The starting design was an 88-residue minibinder with four helices, modelled against a bacterial VOC family protein (the target sequence may be one domain of it). Nothing was measured in the laboratory: the structures were predicted, and each effect was judged from the computed interface.

Target sequence: MNRKEQEQPWVTEKWGWKYHHLGIPTTNVMPDERYLPQFKFYVSGFPESPFGIEWMRFEDDSPMHELIKTVPHLAFEVENLDEELNKHAFEILTAPNSPMDQVRVAMIKHNGAPIELIEFRQKKS

Starting design: LSKKSKEYREANPGLDLSDEEYEEARVFIYDFLEEHGGEGISLSNKEYDKLIAEAKKAVRKKFPGFSEEKKENVESMVEIMAHFYRLR

Predicted starting complex, target first:
Amino acid sequence: MNRKEQEQPWVTEKWGWKYHHLGIPTTNVMPDERYLPQFKFYVSGFPESPFGIEWMRFEDDSPMHELIKTVPHLAFEVENLDEELNKHAFEILTAPNSPMDQVRVAMIKHNGAPIELIEFRQKKS
Amino acid sequence: LSKKSKEYREANPGLDLSDEEYEEARVFIYDFLEEHGGEGISLSNKEYDKLIAEAKKAVRKKFPGFSEEKKENVESMVEIMAHFYRLR
């Protein structure tokens, strides 16, 4: 079944995912960029971008997956990361991991395009 | 919610900290961000820079016996955790 031209992508229209950001690799030094030492890249843009764009400038020895360093990625907020990964036969690039207590992320691959799924958890402890 | 230390360590490779040191730092930084960070996405860049600087200062004081290398490692944890704190 194909999406009708006027429909939003099915992840948002039917699966309940929310667009979060577009990550764009760049070689340009960006204004107000910030360094993420463990990942060895500079990030900029997202808080100020009305389009939700996050630019990423990687150092040569960044440990991030080569696809993430070279291909733009879409990121979506999901309500339950494990459920979404279990519902669909996605190719996993990066297994679920938690960069902080209230955030879980995973990366999947769709025909060579990296897609990020983000779960934001409410504090309940 | 159970502790997600394994997933956290997998998200933050290259840190030369013991499991106990890592867990103590993670909890301390998380509590600091929750207490001082307000609503993350609402922070101006200036407010965010101040939060980062204060969190780094606080975490270094929390672990006075750490080598300079380990202190730099916990400061790098502040950068990553605050980044995701701001995205929520």

Helix 4 of the binder supplied much of the interface. Its Glu79, Ile80 and His83 lay along the target's Leu36 to Phe39, while its Met81, Phe84 and Tyr85 gathered around target Met100, and its Leu87 met target His20 and Phe46. Helices 1 and 2 also held the target loop that carries Met100, from Asn97 to Gln102. Each mutation was made in the best design so far, called the incumbent, and was carried forward only if it improved on it.

## Design 1: Y8L

For binding to the target, Y8L was predicted to be neutral. In helix 1, Tyr8 had rested against target Ser98 and Met100. Leucine kept both contacts and added target Asp101, suggesting that an aromatic ring was not required here.

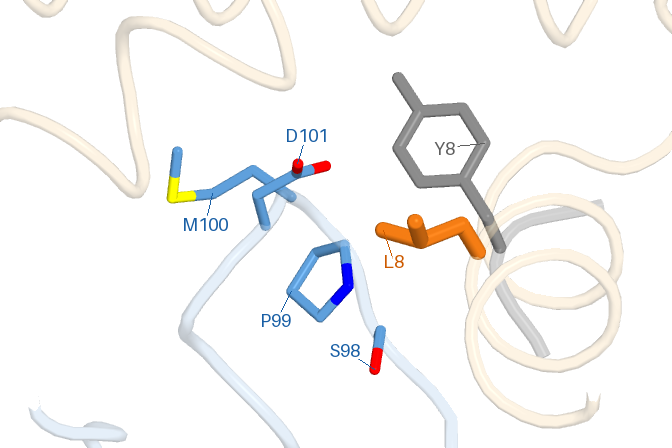
Y8L near target Ser98, Pro99, Met100 and Asp101, with the old side chain gray, the new one orange and target residues blue. Dashes in these pictures mark polar contacts in a single prediction; the discussion ignores those that don't recur across predictions.

## Design 2: F84E

In our computational screen, F84E was predicted to weaken binding. Phe84, in helix 4, had nestled among target Phe39, Pro99 and Met100, whereas the mutant could not be placed reliably. A likely reason is the cost of burying a carboxylate among nonpolar side chains.

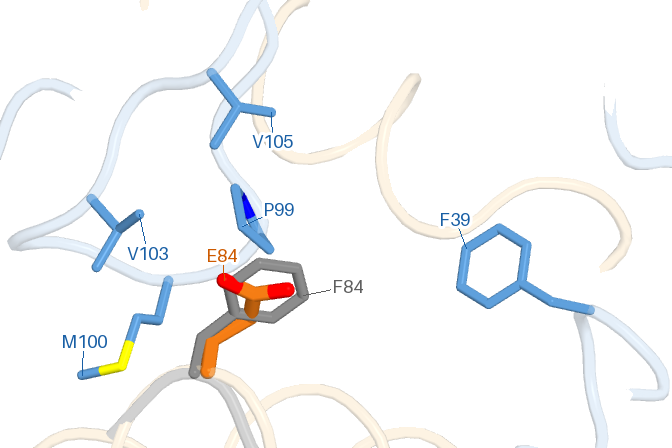
F84E with target Phe39, Pro99, Met100, Val103 and Val105.

## Design 3: E7Y

Following E7Y, predicted binding was essentially unaltered. Glu7, in helix 1, had touched target Asn97, shared a backbone hydrogen bond with target Ser98 and formed a salt bridge with target Arg104. Tyrosine only grazed the loop, and binder Arg88 lost its hydrogen bond to target Gln102. The salt bridge therefore appeared dispensable.

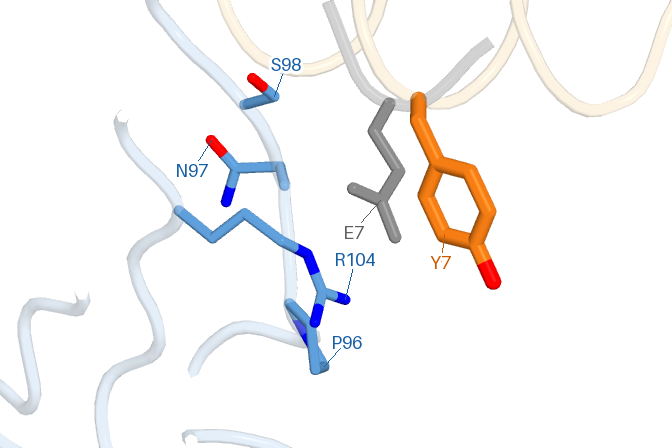
E7Y with target Pro96, Asn97, Ser98 and Arg104.

## Design 4: E7D

For modelled binding, E7D was neutral. Aspartate keeps the charge but is one methylene shorter. It lay against target Asn97 and Ser98 without the backbone hydrogen bond or the bridge to target Arg104, again implying that neither was essential.

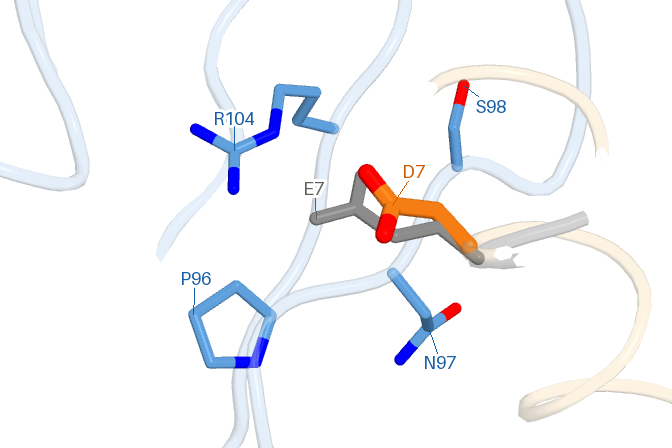
E7D beside target Pro96, Asn97, Ser98 and Arg104.

## Design 5: I80L

The screen predicted that I80L would strengthen binding. In helix 4, Ile80 had contacted target Gln38 and Phe39. Leucine kept only Phe39, and binder Phe84 lost touch with target Met100, so added contacts did not explain the gain. Leucine, which lacks isoleucine's branch at the beta carbon, may have suited the helix and the neighbouring ring better. This design became the incumbent.

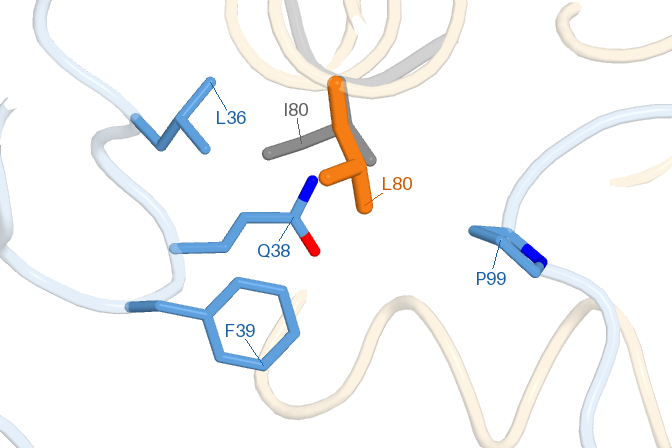
I80L with target Leu36, Gln38, Phe39 and Pro99.

## Design 6: Y85F

Following Y85F, predicted binding was reduced. Without its hydroxyl, this helix 4 residue no longer held target Met100, although binder Phe84 regained that contact. Helix 1 also lost contacts with target Asn97 and Ser98. The hydroxyl may have helped seat the binder against this loop.

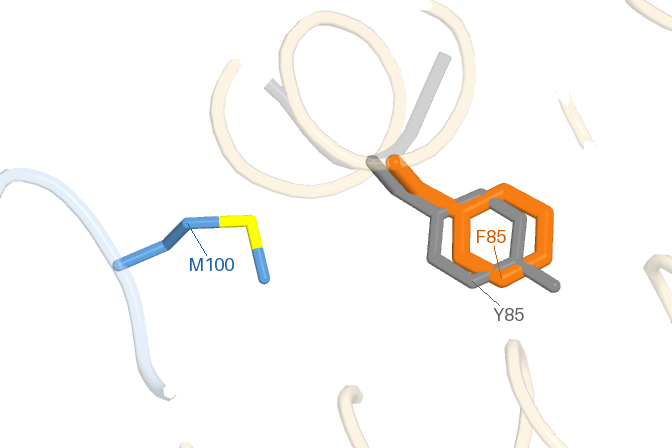
Y85F beside target Met100.

## Design 7: M77Q

For binding to the target, M77Q was predicted to be detrimental. Met77, in helix 4, had only brushed target Gln38. Glutamine hydrogen-bonded to it, but binder Leu15 lost contact with that residue, and binder Arg88 with target Val103. A new hydrogen bond must repay the cost of shedding water, and this one perhaps did not.

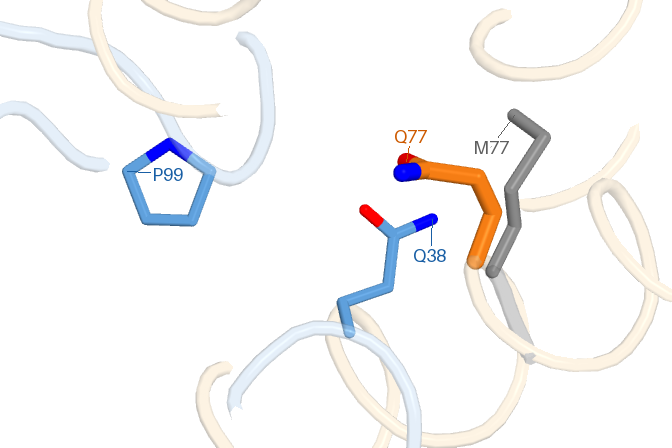
M77Q with target Gln38 and Pro99.

## Design 8: E7A

In the screen, E7A was predicted to weaken binding greatly. Alanine removed most of the side chain that had reached target Asn97 and Arg104, and no dependable binding mode emerged. Since tyrosine and aspartate had been tolerated without the salt bridge, albeit before I80L, lost bulk seemed a likelier cause than lost charge.

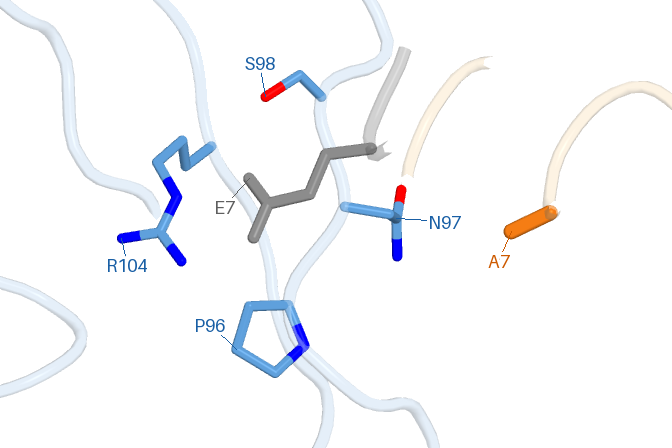
E7A overlaid on the earlier design's pose, with target Pro96, Asn97, Ser98 and Arg104.

## Design 9: L80V

Following L80V, computed binding was reduced. Leu80 had leaned on target Phe39, while valine also touched target Gln38, and binder Phe84 returned to target Met100. This recreated the pattern seen with isoleucine, supporting the inference that beta-branched side chains suited this position less well.

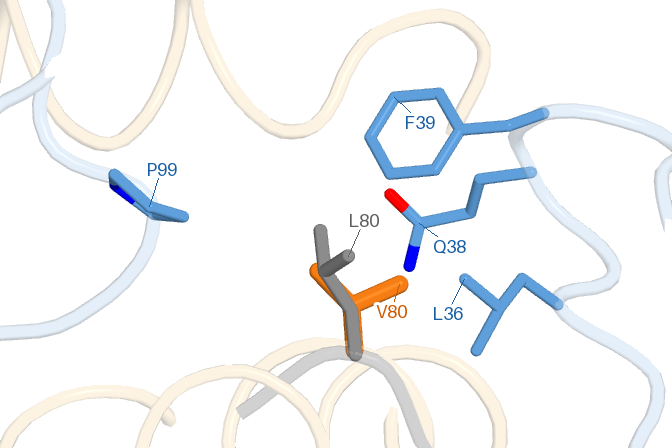
L80V with target Leu36, Gln38, Phe39 and Pro99.

## Design 10: E7S

For predicted binding, E7S was detrimental. Serine gave up the bridge to target Arg104 and only skimmed target Asn97 and Ser98, while binder Tyr8 also lost contact with the latter. As with alanine, the side chain may have been too small to support helix 1 against the loop.

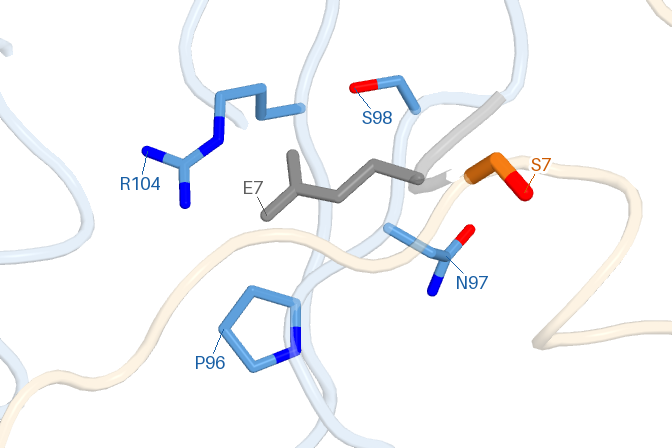
E7S near target Pro96, Asn97, Ser98 and Arg104.

## Design 11: M81L

M81L was predicted to weaken binding sharply. Met81, in helix 4, had pressed against target Met100, and the mutant's position on the target was uncertain. Both side chains are hydrophobic, so methionine's length and unbranched flexibility probably mattered.

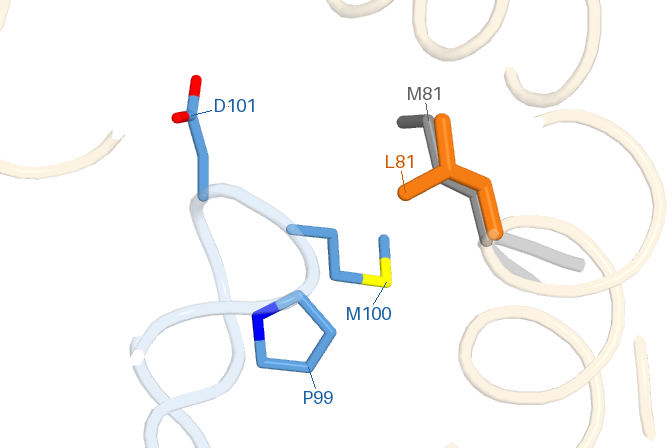
M81L with target Pro99, Met100 and Asp101.

## Design 12: Y8S

Following Y8S, modelled binding was about the same. In the incumbent, Tyr8 lay against target Ser98 and Asp101, whereas serine kept only a glancing contact with Ser98. Together with Y8L, this suggested that position 8 contributed little in these backgrounds.

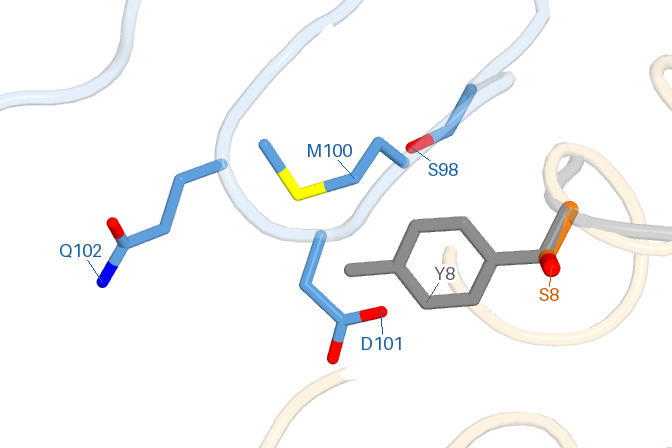
Y8S with target Ser98, Met100, Asp101 and Gln102.

## Design 13: E79D

For binding to the target, E79D was predicted to be highly beneficial. Both acids at this helix 4 position rested on target Pro37, and elsewhere binder Arg88 gained packing against target Gln102. The shorter side chain may have let the binder settle more closely, though the contacts hardly explained so large an effect. This design, carrying I80L and E79D, became the incumbent.

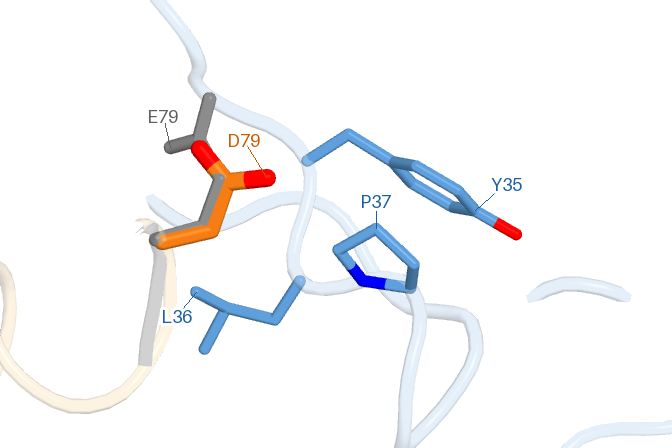
E79D with target Tyr35, Leu36 and Pro37.

## Design 14: P13K

In our screen, P13K was predicted to weaken binding. Neither residue, in the loop after helix 1, steadily touched the target. Yet that helix's contacts shifted: Glu7 gained a backbone hydrogen bond with target Ser98, while Lys4 and Tyr8 lost their hydrogen bonds to target Asp101 and Gln38, respectively. Proline's rigidity may have helped position the helix.

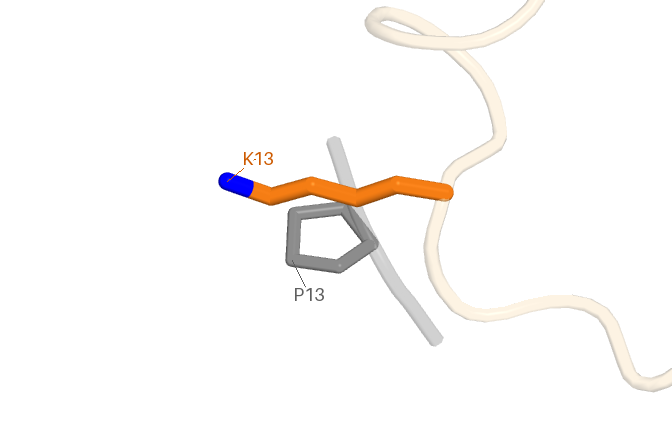
P13K, with no target residue near enough to draw.

## Design 15: E75D

Following E75D, predicted binding was greatly reduced. Neither acid at this helix 4 position made a lasting target contact. Binder Lys4, however, left target Ser98 and the Asp101 backbone and approached target Arg121, another positive charge. The effect was presumably indirect, perhaps through a local disturbance of helix 4.

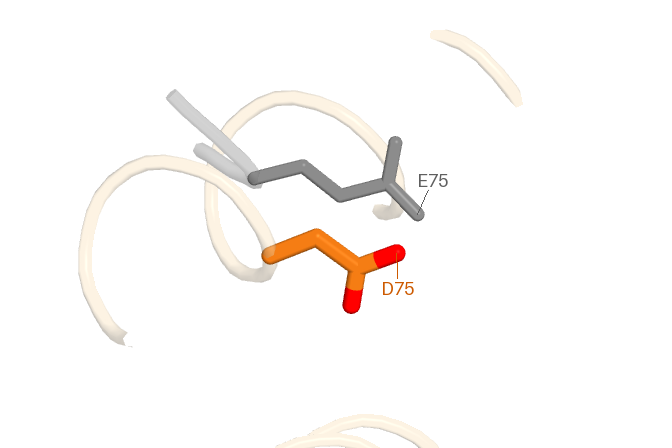
E75D, with no target residue in drawing range.

## Design 16: K56I

For modelled binding, K56I was strongly detrimental. Position 56, in helix 3, had no consistent target contact before or after, although binder Lys4 again neared target Arg121. The contacts did not account for the size of the loss.

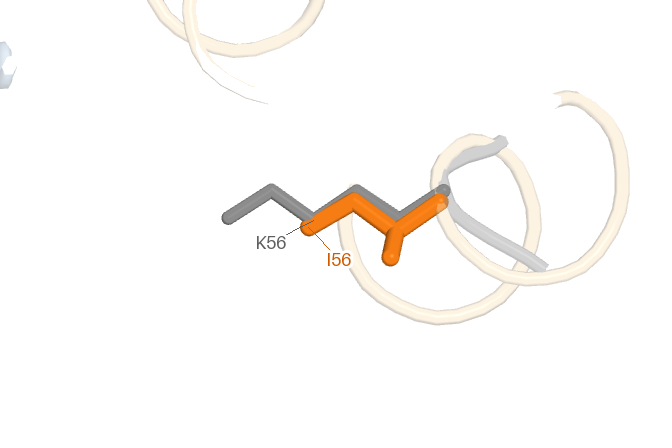
K56I, with no target residue close enough to show.

## Design 17: R88V

The screen predicted that R88V would weaken binding substantially. The binder's terminal Arg88 had spanned target Met100, Gln102, Val103 and Phe120, hydrogen-bonding to Gln102. Valine retained only Phe120, and helix 1 rearranged its contacts. This site appeared to reward arginine's reach and polar tip.

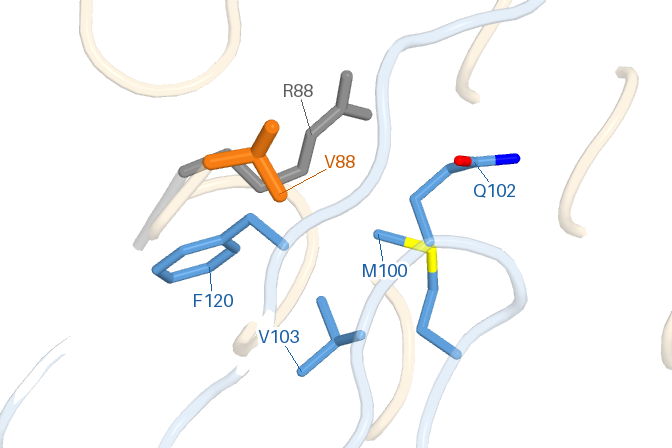
R88V with target Met100, Gln102, Val103 and Phe120.

## Design 18: L80V

Following L80V, now made alongside Asp79, predicted binding was greatly reduced. In this incumbent, Leu80 bridged target Phe39 and Pro99. Valine touched target Gln38 and Phe39 but not Pro99, and binder Lys4 lost its hydrogen bond to target Asp101. Losing a link between the two target loops may explain why the penalty was larger than before.

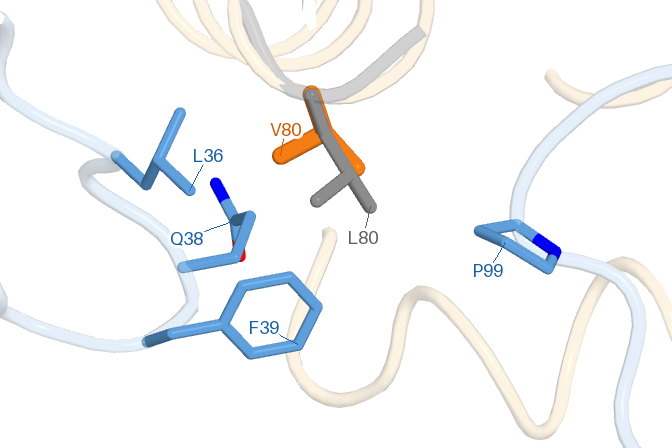
L80V among target Leu36, Gln38, Phe39 and Pro99.

## Design 19: K4L

For binding to the target, K4L was predicted to be very detrimental. Lys4, in helix 1, had rested on target Ser98 and engaged target Asp101 through both a salt bridge and a hydrogen bond to its backbone. Leucine can form neither with its side chain and made no stable target contact, which probably explained the loss.

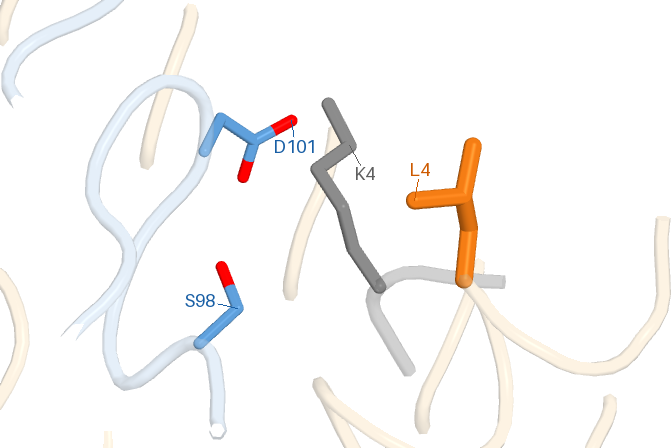
K4L with target Ser98 and Asp101.

## What the target wanted from a binder

The best design overall was design 13, carrying I80L and E79D. It was predicted to bind far better than the starting design, although confidence in its interface was moderate.

Final design: LSKKSKEYREANPGLDLSDEEYEEARVFIYDFLEEHGGEGISLSNKEYDKLIAEAKKAVRKKFPGFSEEKKENVESMVDLMAHFYRLR

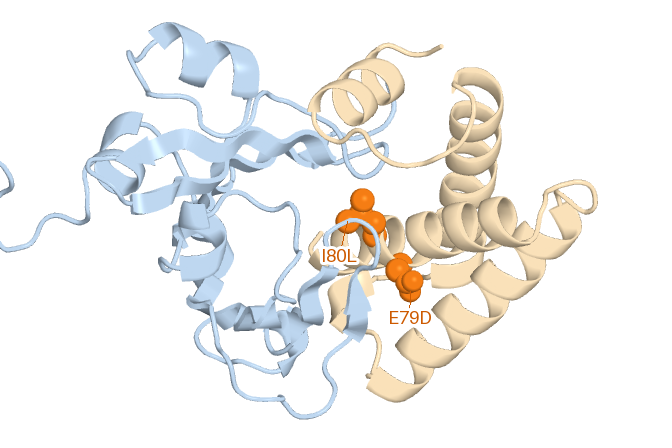
The final complex, with the target pale blue, the binder pale orange and the side chains changed by E79D and I80L as orange spheres.

The predictions favored a binder that laid closely fitted nonpolar side chains against target Phe39, Pro99 and Met100. On helix 4, this meant leucine at 80, flexible methionine at 81, phenylalanine at 84 and tyrosine with its hydroxyl at 85, along with a short aspartate at 79 against target Pro37.

Around this core, they favored long, basic side chains: binder Lys4 for target Asp101, and binder Arg88 for target Gln102 and its neighbours. Binder position 7 accepted glutamate, aspartate or tyrosine, and position 8 was permissive, though both were varied only before E79D. Binder Arg26, Tyr30, His83 and Leu87 also contacted the target, but their importance went untested.

The predictions argued against an acid at binder position 84, beta branching at 80, leucine at 81, glutamine at 77, very small residues at 7, and shorter nonpolar residues at 4 and 88. They also favored keeping binder Pro13, Lys56 and Glu75, where mutation weakened predicted binding even though none steadily touched the target.